The target is NADH-quinone oxidoreductase subunit C from Chloroflexota.

Target sequence: MLATDDAVVHAERLPEVARYLRDTLGYTYLSNITAVDYIADGVIELVYHFYSLQGGPPLVVKTRVPRDNPSVPSLTPEWPGADLQEREAYDLYGVIFPGHPDLRRVYMWEEFEGFPMRKDFPKQGDKYLASEDEE

Starting minibinder sequence: EDAERRERFRRVLFERREEIREYRDEPDPERRAELLRELTEEFAAAMGRSPRQLARMRRIIREAGEESPEAASRAFFRLFAQPPSLLDQ

Structure prediction before any mutation:
């Protein structure tokens, strides 16, 4: 059976899929979590790379969540190496990870308004930049 | 191009995350401003900015910093993540 996009899963099923990759297929190492802002499609996409300790190419798992309320269950409780990368996605893109033990910003301080890697970040009212384009 | 610049900026943020944390957590306003100037120079070099572009960035960040440290930070991140088109000329 061939399934196109079989690496794309609903966010709520991500922990189940990750556990299947780990426990059944032997992909025990989560190496990378990357966020991508697909503003035109109204979604943020999370991309997860899982490796087998036996070697070989990663299994790539993706999930797409609404840009205006992005929520993906945390993998940090079962993959402690996910901690900082989930915090980066929260800090830079505003993705919330229910179940993360201490979700807080990495680069920006907590009061900072906005998410710097979102494609519409300057358009959300950084008034100081209006004077910066006079050249 | 825009996607490539944003990904490059993200990589530089990761490489220098300890320096960013030092800047962010510095309580002394004068030292915090000094750290941001150093970060601006380092990021400009990593992102391939010319001396003229760096000078423009420094002026903008300094002017924002006159309002607040938060404004200086926001200007820094905006200038490297989504620079105004005039900066690239």
């Amino acid at each position: 059976m061939l399934a196109t996009d079989d690496a794309v899963v609903h966010a709520e099923r991500l922990p189940e899929v990750a556990r299947y990759l780990r426990d059944t297929l032997g992909y025990t190492y989560l190496s990378n979590i990357t966020a991508v802002d697909y503003i035109a499609d109204g979604v943020i996409e999370l991309v997860y790379h899982f490796y087998s300790l036996q070697g070989g190419p990663p299994l790539v798992v993706k999930t797409r969540v609404p840009r205006d309320n992005p929520s993906v269950p945390s993998l940090t409780p079962e993959w402690p190496g996910a901690d900082l990368q989930e915090r980066e996605a929260y800090d830079l893109y505003g993705v919330i990870f229910p179940g993360h033990p201490d979700l807080r910003r990495v680069y920006m301080w907590e009061e900072f308004e906005g998410f710097p890697m979102r494609k519409d970040f300057p358009k959300q009212g950084d008034k100081y930049l209006a004077s910066e384009d006079e050249e | 191009e825009d996607a490539e610049r944003r990904e490059r900026f993200r990589r530089v943020l990761f490489e220098r995350r300890e320096e960013i944390r030092e800047y962010r957590d510095e309580p002394d306003p004068e030292r915090r401003a000094e750290l941001l100037r150093e970060l601006t120079e380092e990021f400009a070099a990593a992102m391939g900015r010319s001396p003229r572009q760096l000078a423009r960035m420094r002026r903008i960040i300094r002017e924002a910093g006159e309002e607040s440290p938060e404004a200086a930070s926001r200007a820094f991140f905006r200038l490297f993540a989504q620079p105004p088109s005039l900066l690239d000329q």

All structures and binding effects described here were computed with a model, not measured.

## Step 1: positions 6, 70 and 81

Swapping the binder's Arg6 to Tyr, Glu70 to Gln and Ala81 to Leu gave a large predicted gain. In helix 1, Tyr6 still lay against the target's Met117 and Lys119, though without arginine's hydrogen bond to the Met117 backbone. In helix 4, Leu81 reached Met117 where alanine had only grazed the target's Pro116, and position 70 moved from the target's Trp109 to Phe112. The pose shifted, bringing binder Tyr23 and Pro69 onto Trp109. Better nonpolar cover of Met117 may have helped, but no single swap can take the credit. This design became the parent.

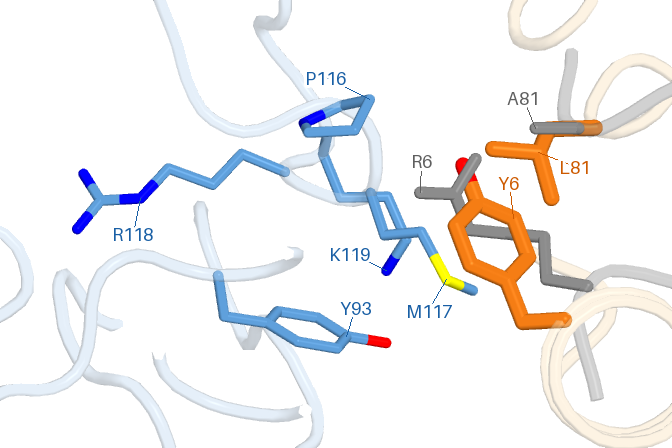
Arg6 to Tyr and Ala81 to Leu near target Pro116, Met117 and Lys119, with old side chains gray, new ones orange and target residues blue. In every panel, a dashed line is a polar contact in that particular model; a bond that most other predictions lack is treated as absent in the text.

## Step 2: position 64

With Ala64 to Ile, in helix 3, the modelled interface deteriorated sharply. Alanine had rested against the target's Tyr128, whereas isoleucine found no stable partner. The binder shifted, its Arg10, Phe14 and Ile60 losing contacts with the target's Glu88, Leu84 and Tyr128, respectively. A branched side chain may have been too bulky here.

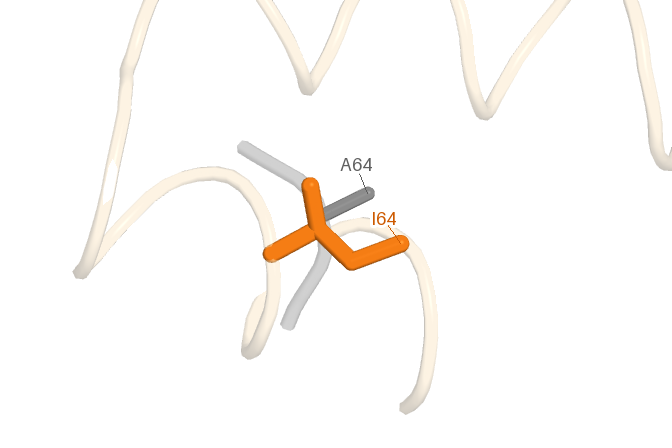
Ala64 to Ile, with the old binder laid onto the new pose and no target residue close enough to draw.

## Step 3: position 73

Ser73 to Met, in helix 4, outperformed the parent in silico. Serine had only skimmed the target's Met108, Trp109 and Phe112, while methionine settled against the first two. Its long, flexible, nonpolar side chain probably filled space that serine left open. Binder Arg24 also gained a hydrogen bond to the Met108 backbone, and binder Arg17 reached the target's Leu84. This design became the new parent.

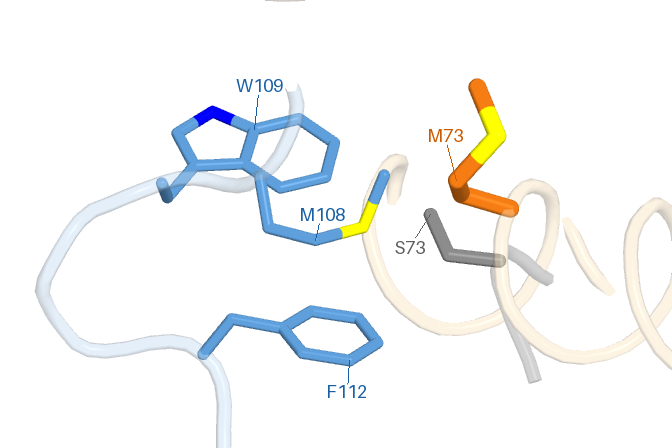
Ser73 to Met beside target Met108, Trp109 and Phe112.

## Step 4: positions 24, 77 and 78

Combining Arg24 to Trp, Phe77 to Ile and Arg78 to Trp brought a large predicted loss. In the parent, Arg24 had hydrogen-bonded to the backbone of the target's Val106 and Met108, Phe77 had occupied a nonpolar patch, and Arg78 had formed a salt bridge with the target's Asp126. The variant could not be placed reliably, so its contacts were unknown. The parent was kept.

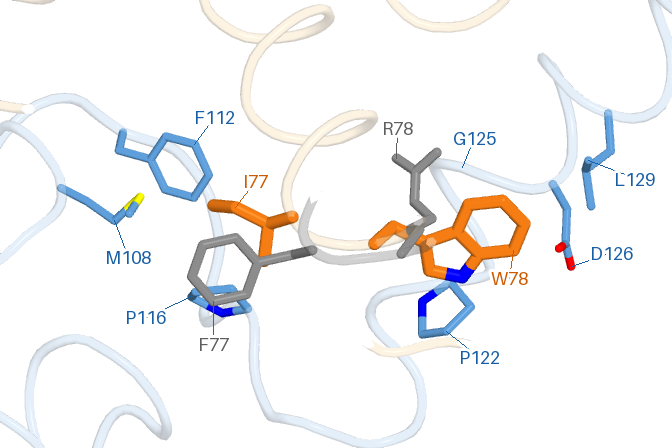
Arg78 to Trp and Phe77 to Ile, with target Met108, Pro116, Pro122 and Asp126.

## Step 5: position 77

Predicted affinity was lower with Phe77 to Ile alone. From helix 4, the phenylalanine ring had spanned the target's Leu92, Met108, Pro116 and Met117, but isoleucine reached only Met108 and Pro116. Both side chains are hydrophobic, so the difference probably lay in shape and reach.

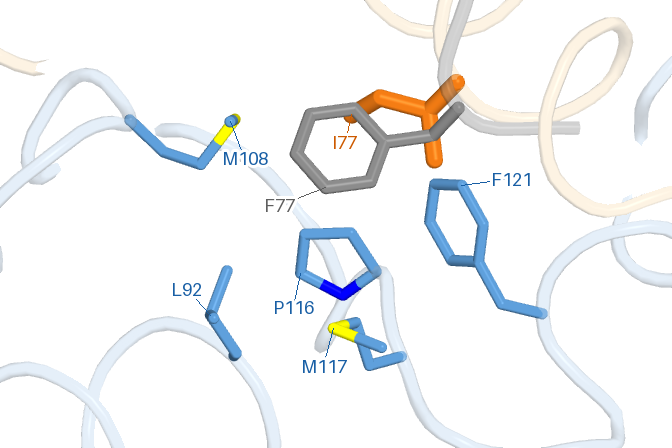
Phe77 to Ile among target Leu92, Met108, Pro116 and Met117.

## Step 6: position 20

Ile20 to Val, in helix 1, left predicted affinity about the same. Valine still touched the target's Tyr107, suggesting that a smaller branched side chain sufficed against this ring. Binder Ile60 lost the target's Tyr128 and binder Arg78 its salt bridge, at no evident cost. The parent retained isoleucine.

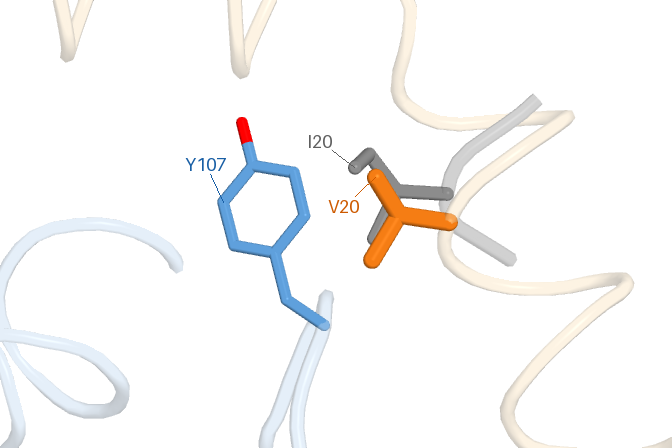
Ile20 to Val against target Tyr107.

## Step 7: positions 10, 21 and 60

A variant with Arg10 to Lys, Arg21 to Tyr and Ile60 to Phe underperformed badly in silico. Lys10 traded arginine's salt bridge with the target's Glu88 for hydrogen bonds to Tyr93 and the Ala35 backbone. Tyr21 gained packing on the target's Val106 and Tyr107, while neighboring binder Arg17 lost Tyr107 and Leu84. Phe60 left the target's Tyr128. The new contacts apparently did not repay the disruption, though the responsible swap was unclear.

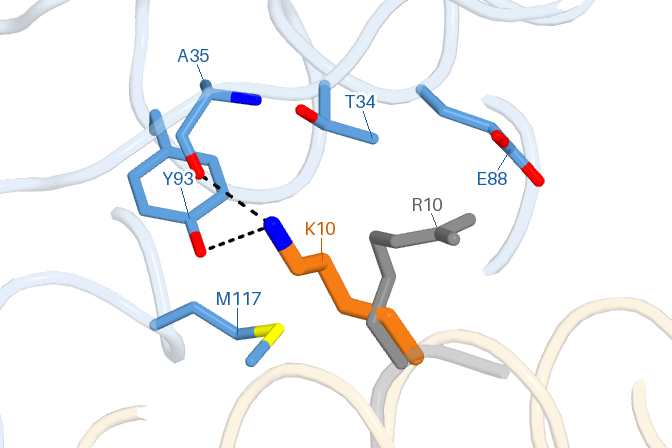
Arg10 to Lys near target Ala35, Glu88 and Tyr93.

## Step 8: positions 6, 14 and 24

The modelled interface deteriorated greatly with Tyr6 to Arg, Phe14 to Leu and Arg24 to Phe. All three lay in helix 1, where they had contacted the target at Met117, Leu84 and the Val106 to Trp109 stretch, respectively. No dependable pose emerged. As in step 4, an aromatic ring had replaced Arg24, but the accompanying swaps obscured its role.

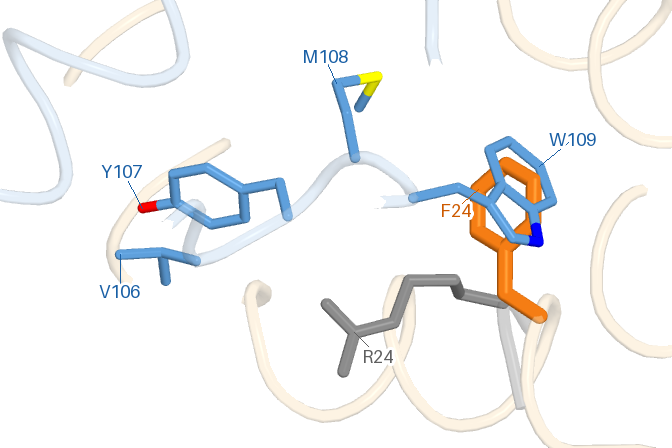
Arg24 to Phe near target Val106, Met108 and Trp109, with the variant laid onto the parent's pose.

## Step 9: positions 13, 14 and 70

Leu13 to Gln, Phe14 to Leu and Gln70 to Glu together produced a steep predicted loss, and the pose shifted. Gln13 hydrogen-bonded to the target's Tyr107 but lost leucine's contact with Leu92, and Leu14 no longer reached the target's Leu84. Glu70 kept the parent's contacts with target Trp109 and Phe112. Putting a polar amide in a nonpolar spot may have been costly, as may restoring a negative charge near the target's Glu111 and Glu113.

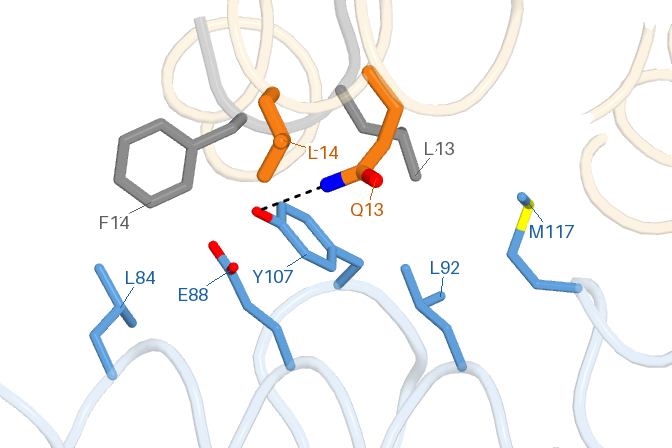
Leu13 to Gln and Phe14 to Leu, with target Leu84, Leu92 and Tyr107.

## Step 10: positions 74, 78 and 81

Predicted affinity was far lower after Arg74 to Asn, Arg78 to Asn and Leu81 to Trp, all in helix 4. Asn74 lost arginine's packing on the target's Phe112 and its hydrogen bond to the Glu113 backbone. Asn78 bonded to the target backbone at Pro122, Gln124 and Gly125 but gave up Phe121, Asp126 and Leu129. Trp81 stayed on the target's Met117, adding a backbone hydrogen bond, and the pose shifted. Short polar side chains may have been poor substitutes for arginine, whose long stem also packs.

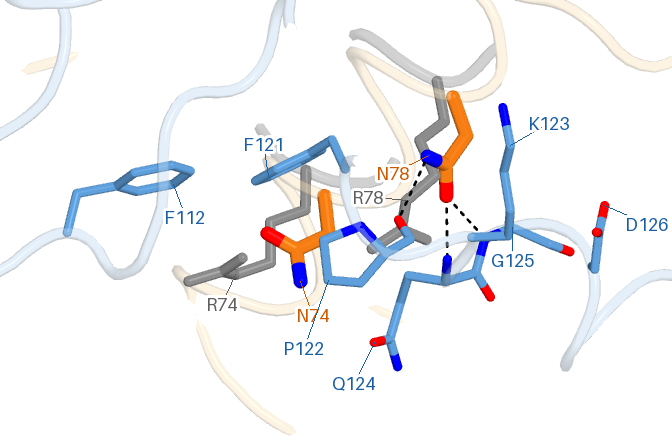
Arg78 to Asn and Arg74 to Asn near target Phe112, Phe121, Pro122 and Gln124.

## Step 11: positions 58, 69 and 82

Arg58 to Glu, Pro69 to Asp and Gln82 to Leu underperformed the parent in silico. Positions 58 and 82 had little or no target contact before or after. Asp69, early in helix 4, still met the target's Trp109, but with a charged group in place of proline's nonpolar ring. Binder Tyr23 lost Trp109 and binder Arg24 lost the target's Met108, so a looser hold on that loop may have outweighed new contacts nearby.

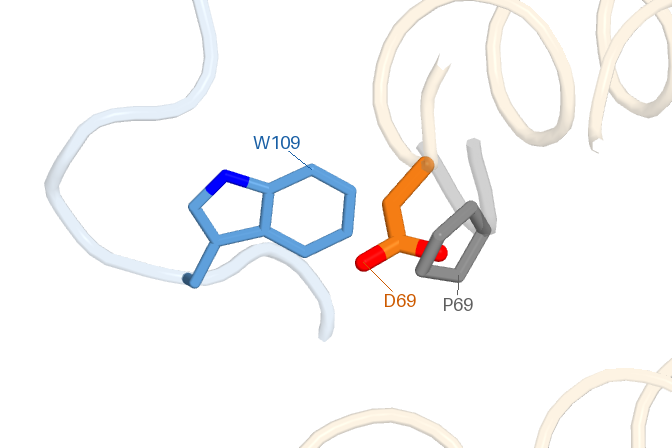
Pro69 to Asp beside target Trp109.

## Step 12: positions 10, 14 and 78

With Arg10 to Leu, Phe14 to Ala and Arg78 to Lys, the modelled interface was essentially unchanged in quality. On the target, Leu10 kept only Met117, Ala14 left Leu84, and Lys78 kept only Pro122. The salt bridges to target Glu88 and Asp126 vanished, although binder Arg17 formed a new one with Glu88, perhaps compensating. None of the three original side chains therefore seemed essential, which cautions against blaming their removal alone for earlier losses. The parent stayed in place.

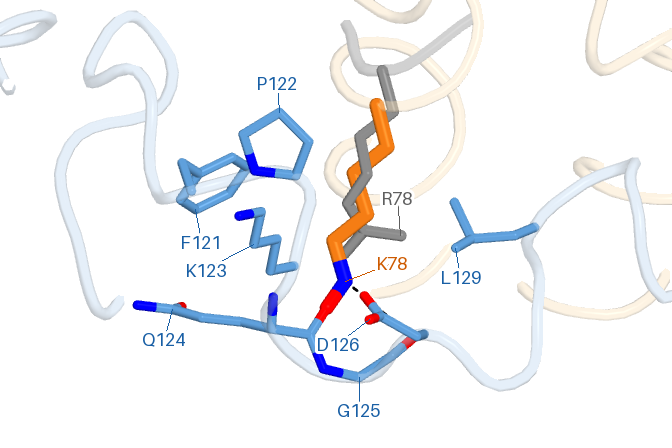
Arg78 to Lys near target Pro122, Asp126 and Leu129.

## Step 13: position 77

Phe77 to Trp caused a large predicted loss. Tryptophan touched the same target residues as phenylalanine, namely Leu92, Met108, Pro116 and Met117, so its contacts did not explain the result. Together with step 5, this suggested a closely fitted site where isoleucine fell short and tryptophan was too bulky.

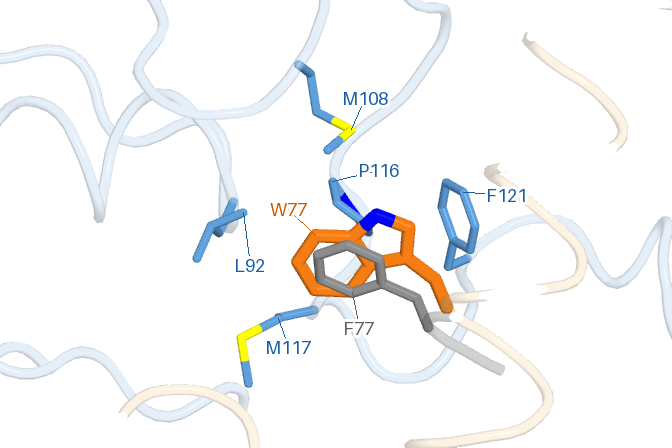
Phe77 to Trp among target Leu92, Met108, Pro116 and Met117.

## Step 14: positions 70, 78 and 81

Gln70 to Tyr, Arg78 to Phe and Leu81 to Phe made the modelled interface deteriorate severely. Tyr70 added a hydrogen bond to the target's Glu111, Phe78 kept the target's Pro122 and Leu129 but lost Phe121 and Asp126, and Phe81 extended to the target's Lys119. Meanwhile binder Arg24 lost target Met108, and binder Phe77 lost target Met117. The added rings on helix 4 may have kept these more central residues from seating properly.

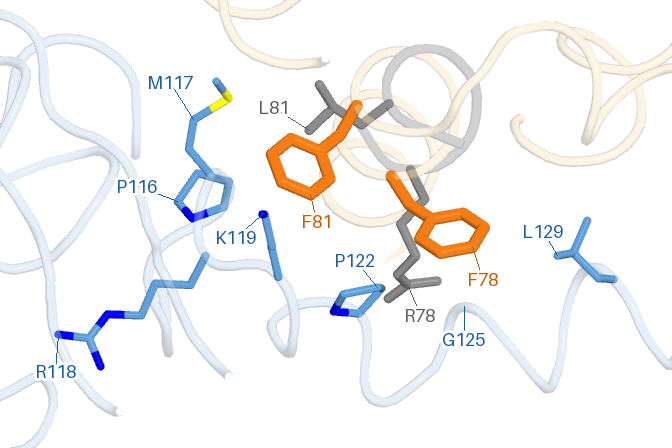
Arg78 to Phe and Leu81 to Phe near target Met117, Lys119, Pro122 and Leu129.

## Step 15: position 24

On its own, Arg24 to Tyr gave much lower predicted affinity. Arginine had donated hydrogen bonds to the backbone of the target's Val106 and Met108 while lying along Met108 and Trp109. With tyrosine, the model found no trustworthy pose. A rigid ring probably could not reproduce that pairing of flexible reach and multiple donors, which may also have contributed in steps 4 and 8.

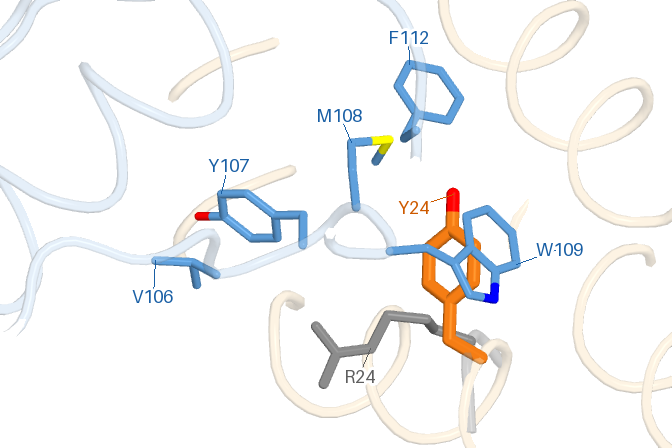
Arg24 to Tyr near target Val106, Met108 and Trp109, with the variant laid onto the parent's pose.

## Step 16: position 9

Phe9 to Leu, in helix 1, led to a predicted loss. Phenylalanine had rested on the target's Met117, but leucine made no lasting contact, and binder Met73 slipped off the target's Met108. Aromatic rings pair well with methionine's sulfur, and leucine probably lacked both that chemistry and the breadth.

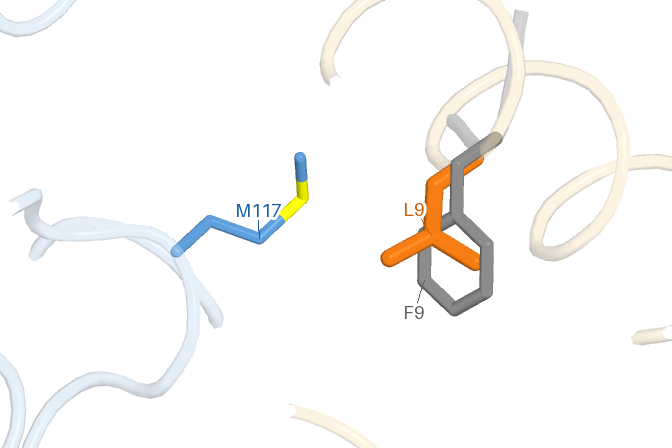
Phe9 to Leu beside target Met117.

## Step 17: positions 9, 13 and 24

The combination of Phe9 to Met, Leu13 to Tyr and Arg24 to Phe underperformed heavily in silico and adopted a different pose. Met9, like leucine before it, lost the target's Met117. Tyr13 hydrogen-bonded to the target's Tyr107 backbone but left Leu92. Phe24 lay against the target's Met108, Phe112, Pro116 and Tyr128 without arginine's hydrogen bonds, so nonpolar packing alone apparently did not hold the parent's arrangement.

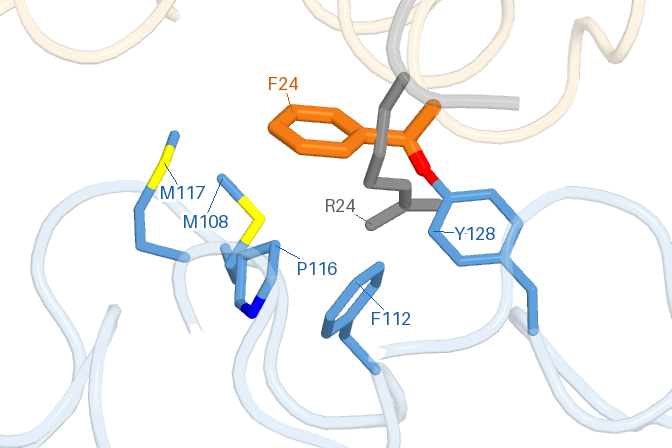
Arg24 to Phe with target Met108, Phe112, Pro116 and Tyr128, the old binder laid onto the new pose.

## The resulting design

The best design was the one from step 3, carrying Arg6 to Tyr, Glu70 to Gln, Ser73 to Met and Ala81 to Leu. It far outperformed the starting binder in silico, and its interface was modelled with confidence.

Final sequence: EDAERYERFRRVLFERREEIREYRDEPDPERRAELLRELTEEFAAAMGRSPRQLARMRRIIREAGEESPQAAMRAFFRLFLQPPSLLDQ

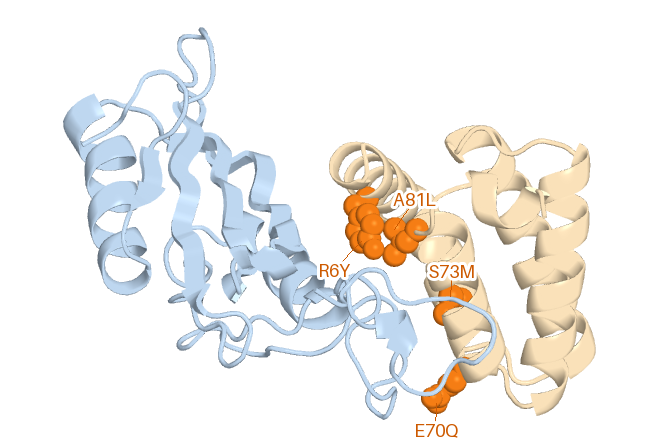
The whole final complex, with the target pale blue, the binder pale orange and side chains that differ from the start as orange spheres.

## What this target wants

The predictions favored a binder whose helices 1 and 4 gripped the target's loop from Val106 to Met117. Single swaps gave the clearest evidence. On the binder, they favored Arg24 for hydrogen bonds to that loop's backbone, Met73 against Met108 and Trp109, Phe77 in the patch between Leu92 and Pro116, Phe9 on Met117, and a small alanine at position 64.

Combined swaps gave weaker support for binder Tyr6 and Leu81 around target Met117, Leu13 against target Leu92 and Tyr107, and Pro69, Gln70 and Arg74 near target Trp109 and Phe112. Binder position 20 tolerated valine, and positions 10, 14 and 78 accepted leucine, alanine and lysine together.

The predictions disfavored aromatic rings at binder position 24, isoleucine or tryptophan at 77, aliphatic replacements at 9, isoleucine at 64, and several added rings at once on helix 4. New hydrogen bonds often accompanied predicted losses, so the models favored a close fit around the target's central loop over simply adding contacts.